Engineer: What is the target?

Analyst: A NUDIX hydrolase from Evtepia, possibly just one domain of it. The site combines a helix face, a beta strand and neighboring loops. Structures and changes in binding all come from computation, with nothing measured in a lab.

Engineer: The target sequence is: MEQVLVVNRAALEARLGPGPFLSQNLETIRQFILDHHTFLPREQAEYDNTVRQIIPYVILRRGRHYFLLRRLKKQTETRLHEKLSLGVGGHINPTEEADDDPIAAGLWRELSEEVTLSQITSLTCVGLINETTGGVSDYHTALVYLLETTGEVTVRETEKMSGSWASPQELSAVFDRLETWSQIVLEEVISPNAV

The starting binder, a nanobody, is: QVQLVESGGGLVQPGGSLRLSCVDSRSGRRIYGANWYRQAPGKERELVAALDLGDRTNYADSVKGRFTISRDNAKNTVYLQMRDLKPEDTAVYYCNLFGALIGGIAPWGQGTQVTVSS

This is the structural model for those sequences.
């Protein structure tokens, strides 16, 4: 049974300001997560509104371009097939070894499972998404990271996903096809830094 | 704080071999990828070899077939095996490790000198 990293919802939200995207006090919030997390079975966490599941959400940038993902299989991911994503991420699971940073371990594991990626120059936490508009978003909080690379990025399971580099202008042109977290990232992270 | 230590350099004759090591000082961390760079005097730092997150390797054309990058997660170490060394391989060699990067810019170590001369 899959175990996922969670924090107490009330405690987390007491540290957040208004709005779905937060770019202030990120290290303090990250340290709170590191110090106060627990692991719950995923099935339990998906229906427990007293906790928030912490999801690393990694945006890949090369120069002025961002890696845009498209899911390909309709029967397996019917709703997600019609949406595009800027982020690589997933649930944080416990590790077999004592790990001093489960957020980092989960982040790197998800990256290695989804893409082949080299020549990384930086990795920075740039924000937090705590969107509460109902549905599954009531249970998940994204830790948004920006990963800089000078190398190639390719998807590992090409029958399930495809990826391509897109400029901020190209991303704006497909805004309505972006998943909600990617729409927030485009508006809050990408568009303010476009030059 | 991440500290990378490169070692294994030295003086070698043309045609010789060296194995460079890059150690992450934090034990138990998984290495998800690594790069080796080199910088000759008066030149820019250039990528020599890369080991990506999917265990794929990539090499500069000038070293293909002579250099091999590998890793040993149990020892928290990445290696660059260099064979058939040439005078133009003379440089300071630097590594960085993706598993050591947790925020900010990828760290650089002090490097290890490789000198190939007769």
């Amino acid at each position: 049974m899959e175990q996922v990293l969670v924090v107490n919802r009330a405690a987390l939200e007491a540290r957040l300001g208004p709005g779905p995207f937060l770019s202030q006090n990120l290290e303090t919030i990250r340290q709170f997560i590191l110090d106060h997390h627990t692991f719950l079975p995923r099935e339990q966490a998906e229906y427990d509104n007293t906790v928030r599941q912490i999801i690393p959400y990694v945006i890949l940038r090369r120069g002025r371009h961002y890696f845009l993902l498209r899911r390909l299989k309709k029967q397996t991911e019917t709703r997600l097939h019609e949406k595009l994503s800027l982020g690589v991420g997933g649930h944080i699971n416990p590790t077999e070894e004592a790990d001093d940073d489960p957020i980092a371990a989960g982040l790197w594991r998800e990256l290695s499972e989804e893409v082949t990626l080299s020549q990384i120059t930086s990795l920075t936490c740039v924000g937090l998404i705590n969107e509460t508009t109902g549905g599954v978003s009531d249970y998940h909080t994204a830790l948004v990271y920006l990963l800089e690379t000078t190398g190639e990025v390719t998807v590992r399971e090409t029958e399930k996903m495809s990826g391509s580099w897109a400029s901020p202008q190209e991303l704006s042109a497909v805004f309505d096809r972006l998943e909600t977290w990617s729409q927030i990232v485009l508006e809050e992270v990408i568009s303010p830094n476009a030059v | 704080q991440v500290q990378l230590v490169e070692s294994g350099g030295g003086l070698v004759q043309p045609g010789g071999s060296l194995r460079l090591s890059c150690v992450d000082s934090r034990s138990g961390r998984r290495i998800y990828g690594a790069n080796w760079y080199r910088q000759a005097p008066g030149k820019e730092r250039e990528l020599v070899a890369a080991l990506d997150l999917g265990d794929r390797t990539n090499y500069a054309d000038s070293v293909k077939g002579r250099f091999t990058i590998s890793r040993d997660n149990a020892k928290n170490t990445v290696y660059l095996q260099m064979r058939d060394l040439k005078p133009e391989d003379t440089a300071v060699y630097y590594c960085n490790l993706f598993g050591a990067l947790i925020g900010g810019i990828a760290p650089w170590g002090q490097g290890t000198q490789v000198t190939v001369s007769s």

Numbering is sequential along each chain, with no antibody scheme. How do they meet?

Analyst: The binder's Y32 in CDR1, L53 in CDR2 and F98 in CDR3 gather around the target's helical W108. CDR3 also hydrogen-bonds to the strand backbone at target T121 and L123. This design is the initial reference, the best so far, against which a trial is judged.

Engineer: What does R56→N + L101→G + G104→A do?

Analyst: The predicted effect is negative. In the reference, CDR2's R56 rests on target T116, while in CDR3, L101 lies against target S122 and L123 and G104 bonds to the L123 backbone. The variant cannot be placed reliably. Removing the leucine side chain may cost packing, but no mutation is isolated.

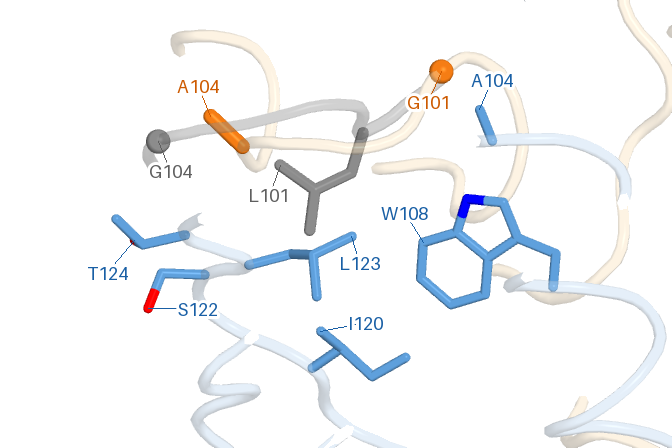
L101→G + G104→A laid onto the earlier pose near target W108, S122 and L123, with old side chains gray, new ones orange and target residues blue. The close-ups each come from a single predicted structure, whose polar contacts are dashed; the description keeps to bonds found in a majority of the models.

Engineer: And F98→L + I105→Y + A106→V, all in CDR3?

Analyst: That is computed to be unfavorable. F98 spans target W108, S118 and I120, whereas leucine reaches only W108. Y105 leans on target S122, and V106 adds target I120 while keeping its backbone bond to T121. These gains may not make up for the lost ring.

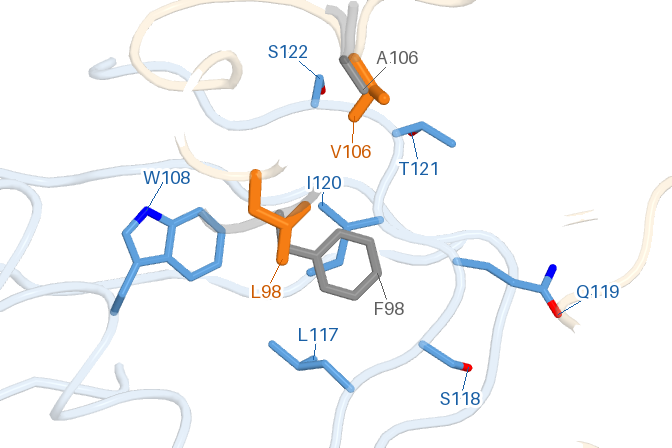
F98→L + A106→V beside target W108, S118, I120 and T121.

Engineer: How about Y32→L + N35→H in CDR1?

Analyst: Strongly negative, by prediction. Y32 lies against target W108, and N35 just grazes target Q119 and I120. With no dependable pose for the variant, contacts cannot show which mutation is responsible.

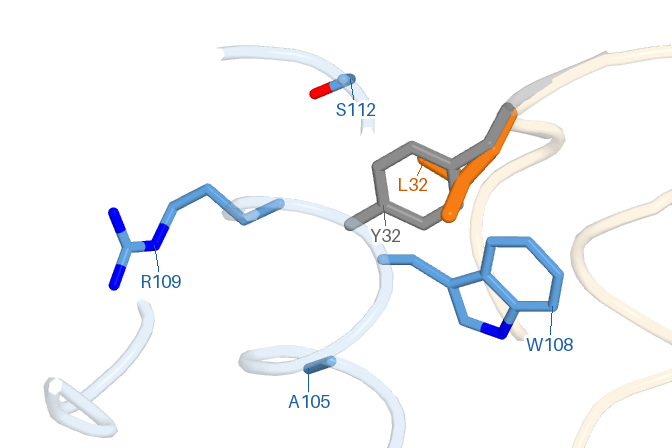
Y32→L laid onto the earlier pose near target A105, W108 and R109.

Engineer: What happens with N35→S + D52→N + G103→M?

Analyst: It is computed to be highly unfavorable, again without a trustworthy pose. All three original residues are peripheral: N35 near target Q119, CDR2's D52 near target T116 to S118, and CDR3's G103 near target L123. Such light contacts do not explain the drop.

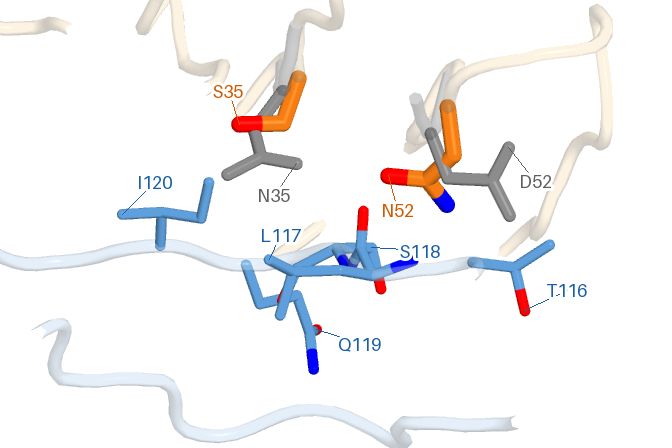
D52→N + N35→S laid onto the earlier pose along target T116 to I120.

Engineer: And Y32→F + G54→P + G104→W?

Analyst: The predicted effect is negative. F32 keeps target W108 and adds A105, and P54 in CDR2 meets target S112 and R156. But the binder shifts, and positions 104 and 106 lose their backbone bonds to target L123 and T121. Tryptophan may be too bulky beside that strand.

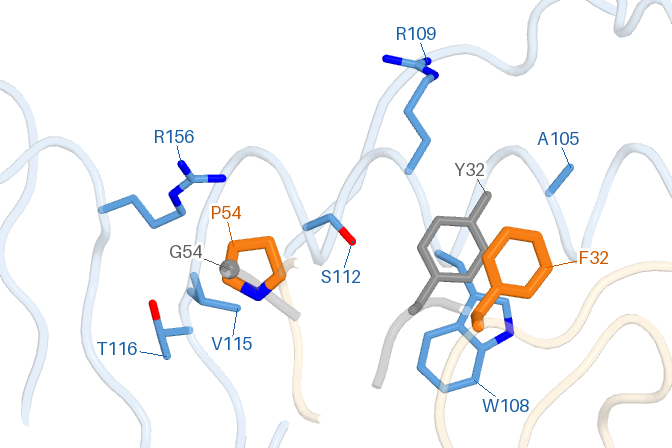
Y32→F + G54→P near target A105, W108, S112 and R156.

Engineer: What about R29→P + I102→Y?

Analyst: This is computed to be about neutral, so the reference stays. CDR1's R29 gives up its salt bridge to target D100, and at CDR3 position 102, packing against target D101 and A104 fades to light contact. The pose moves and loses backbone bonds to the strand, but binder R30 pairs with target E97, perhaps compensating.

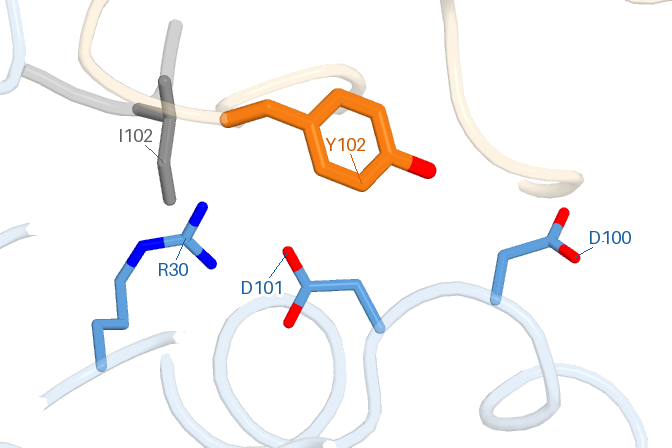
I102→Y near target R30, D100 and D101, with the old binder laid onto the new pose.

Engineer: How does D52→N + L101→Y + I102→L fare?

Analyst: Unfavorably, in the computation. N52 settles against target L117 and S118, and L102 reaches target L123 and Y145. However, Y101 holds none of the leucine's contacts, including its backbone hydrogen bond to target W108. Both replacements of L101 accompany a decline, suggesting that leucine fits here.

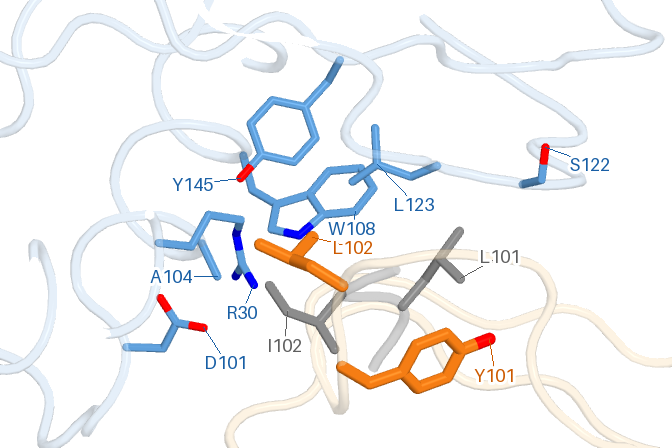
I102→L + L101→Y near target W108, S122, L123 and Y145.

Engineer: And Y32→R + G33→T + L53→I?

Analyst: The predicted effect is positive, making this the new reference. R32 still lies against target W108, and arginine's flat, charged tip can suit an aromatic ring. I53 preserves the leucine's contacts, including the backbone bond to target L117. T33 reaches target I120, which glycine did not, plausibly filling a gap. As the pose adjusts, binder R30 pairs with target E97 and framework Y37 hydrogen-bonds to target Q119. The three mutations share the credit.

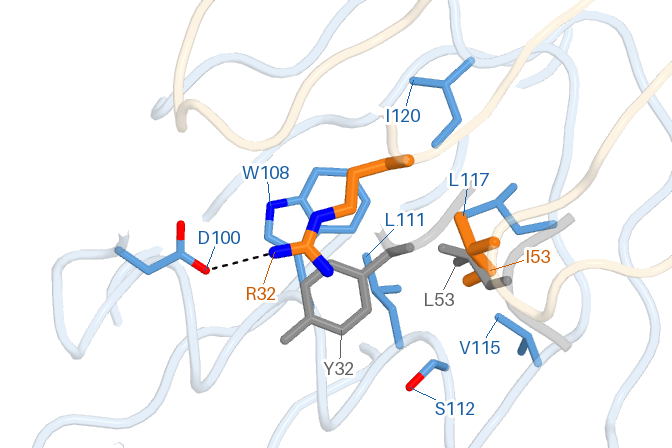
L53→I + Y32→R beside target W108, L111, S112 and L117.

Engineer: What does G54→N + G103→N do?

Analyst: It is computed to be favorable, and both mutations carry forward. Neither glycine makes firm contact. N54 hydrogen-bonds to the backbone of target S112 and rests against R156, while N103 bonds to the backbone of target C125. Short amides probably suit these spots because they can satisfy exposed backbone groups with little bulk.

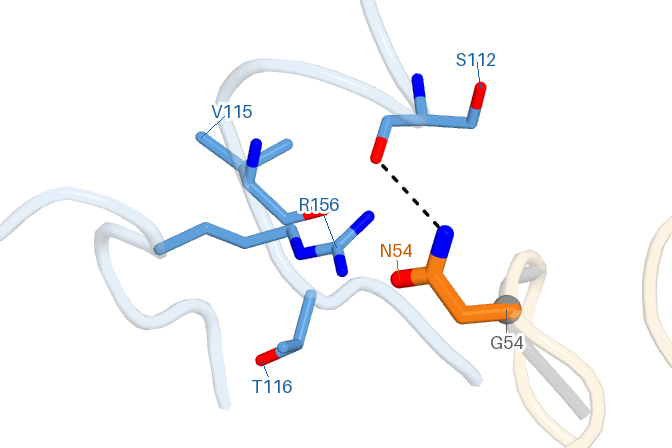
G54→N near target S112, V115 and R156.

Engineer: What about I53→F + N54→W + N103→I?

Analyst: The predicted effect is sharply negative, and the pose becomes uncertain. Both asparagines lose their amides, and a ring replaces the isoleucine nestled against target L111, S112 and L117. Crowding and lost hydrogen bonds are plausible causes.

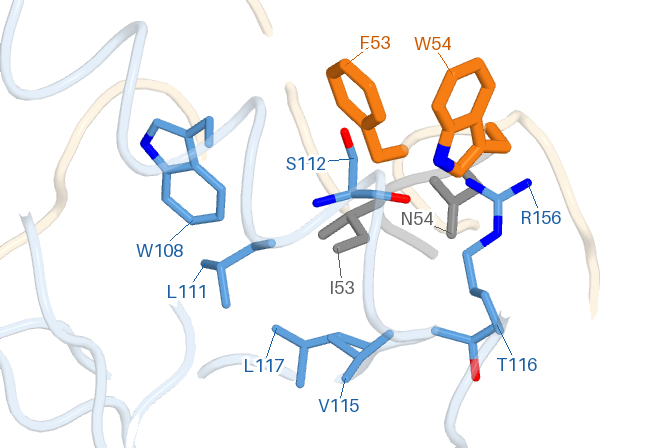
I53→F + N54→W laid onto the earlier pose near target L111, S112, L117 and R156.

Engineer: And T33→V + F98→M + A106→Y?

Analyst: That comes out as unfavorable in the computation. V33 matches threonine's contacts with target S118 and I120. M98 keeps target W108 and I120 but loses S122 and L123, and Y106 loses the backbone bond to target T121. Both losses loosen the hold on the strand, which likely outweighs a new salt bridge from R32 to target D100.

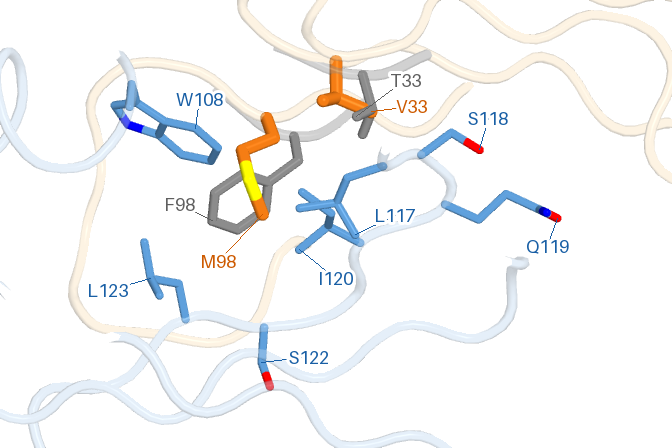
F98→M + T33→V near target W108, I120, S122 and L123.

Engineer: How about R32→Y + I53→F + N54→T?

Analyst: A large negative effect is predicted. Y32 still meets target W108, but F53 leaves target L111, S112 and L117 for R109, giving up its backbone bond. T54 makes no lasting contact, and T33 comes away from target S118 and I120. Both trials with F53 fall steeply, hinting that the ring does not fit, though both also replace N54.

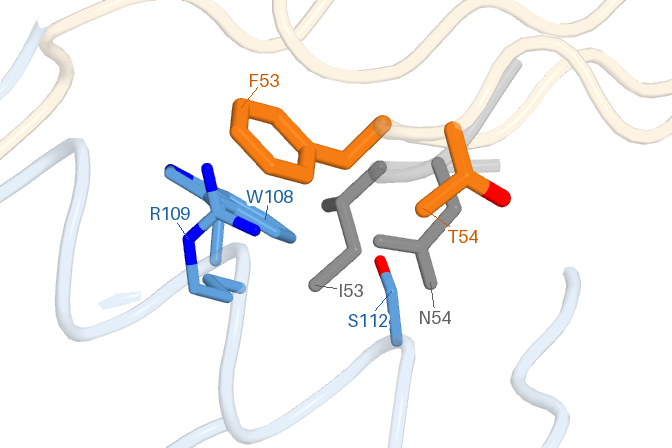
I53→F + N54→T near target W108, R109 and S112, with the old binder laid onto the new pose.

Engineer: What happens with R29→Y + A100→G + G104→A?

Analyst: The predicted effect is positive, and this becomes the reference. Position 29 stays clear of the target before and after, CDR3's G100 only skims target W108 and L123, and the binder's A104 keeps the backbone bond to L123. The gains lie elsewhere: I53 meets target W108, F98 meets T121, and I102 trades target I103 and A104 for L123. Moving a glycine may let CDR3 seat better, though that is an inference. G104→A also appears in the first trial, so it need not explain that decline.

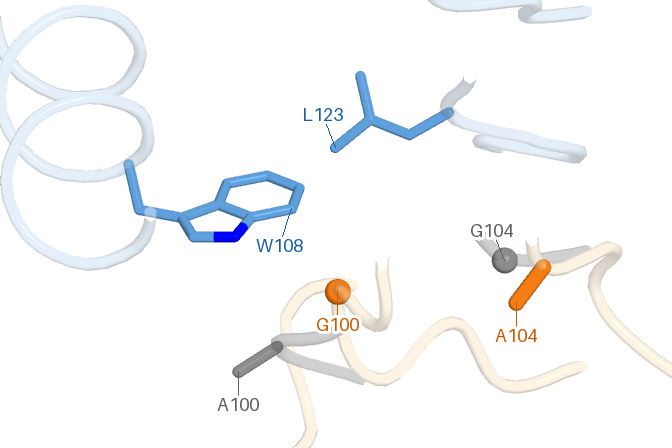
G104→A + A100→G near target W108 and L123.

Engineer: And T33→P + I105→P?

Analyst: It is computed to be very unfavorable. P33 keeps target I120 but swaps S118 for W108, and P105 presses closer to target S122. Meanwhile, N35 and Y37 lose target Q119, and I53 loses its backbone bond to target L117. Proline restricts the backbone and lacks an amide hydrogen, so either mutation could disturb the fit.

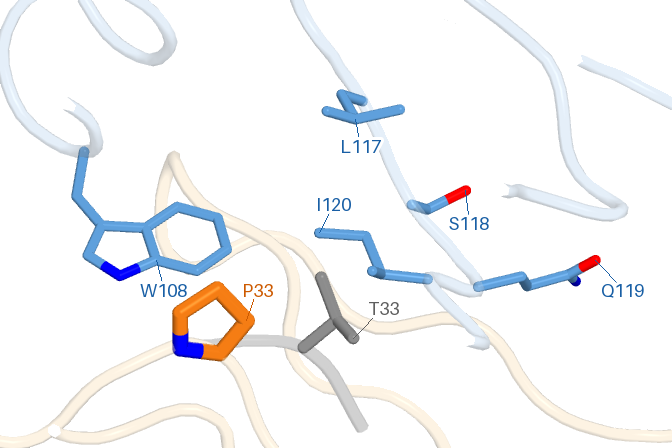
T33→P near target W108, S118, Q119 and I120.

Engineer: What about T33→I + F98→Y + G100→P?

Analyst: The predicted effect is strongly negative. I33 adds target L117, and Y98 keeps most of the phenylalanine's contacts while hydrogen-bonding to the backbone of target L123. P100 only brushes target W108, and N54 loses its packing against target S112. The contacts hardly explain so large a fall, though proline may strain CDR3.

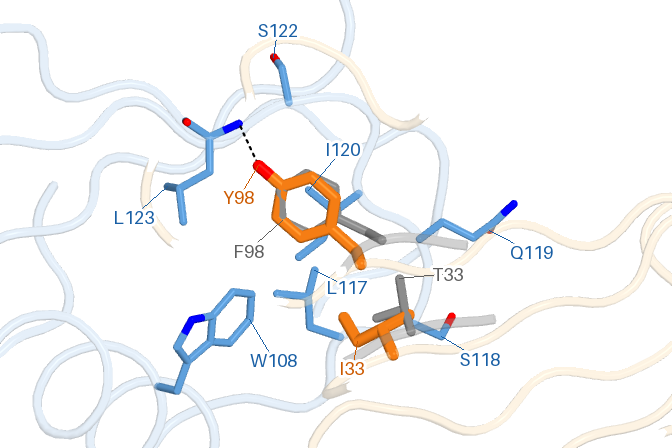
F98→Y + T33→I near target W108, L117, I120 and L123.

Engineer: Which design is best overall?

Analyst: The one carrying R29→Y + Y32→R + G33→T + L53→I + G54→N + A100→G + G103→N + G104→A. Its predicted binding is far better than the start's, with a confidently modelled interface.

Its sequence is: QVQLVESGGGLVQPGGSLRLSCVDSRSGYRIRTANWYRQAPGKERELVAALDINDRTNYADSVKGRFTISRDNAKNTVYLQMRDLKPEDTAVYYCNLFGGLINAIAPWGQGTQVTVSS

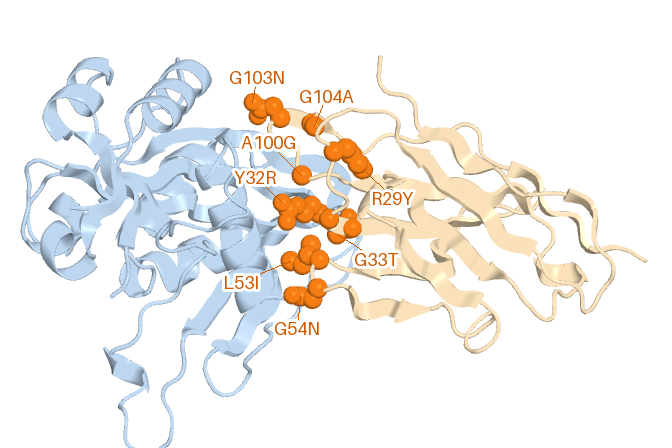
The whole final complex, with the target pale blue, the binder pale orange and side chains that differ from the start as orange spheres.

Engineer: So what does this target want from a binder?

Analyst: The predictions favor covering target W108 and the nearby nonpolar L111, L117, I120 and L123. On the binder, that means phenylalanine at 98, an aliphatic residue such as isoleucine at 53, arginine at 32 and a small threonine at 33. Asparagines at 54 and 103 bond to exposed target backbone, and small residues at 104 and 106 accompany backbone pairing with target L123 and T121. At the rim, binder R30 pairs with target E97, while N35 and Y37 hold target Q119.

The predictions disfavor aromatic rings at binder positions 53, 104 and 106, prolines at 33, 100 and 105, and replacing N35, F98 or L101. Since every trial combines mutations, these preferences are inferred from groups of changes.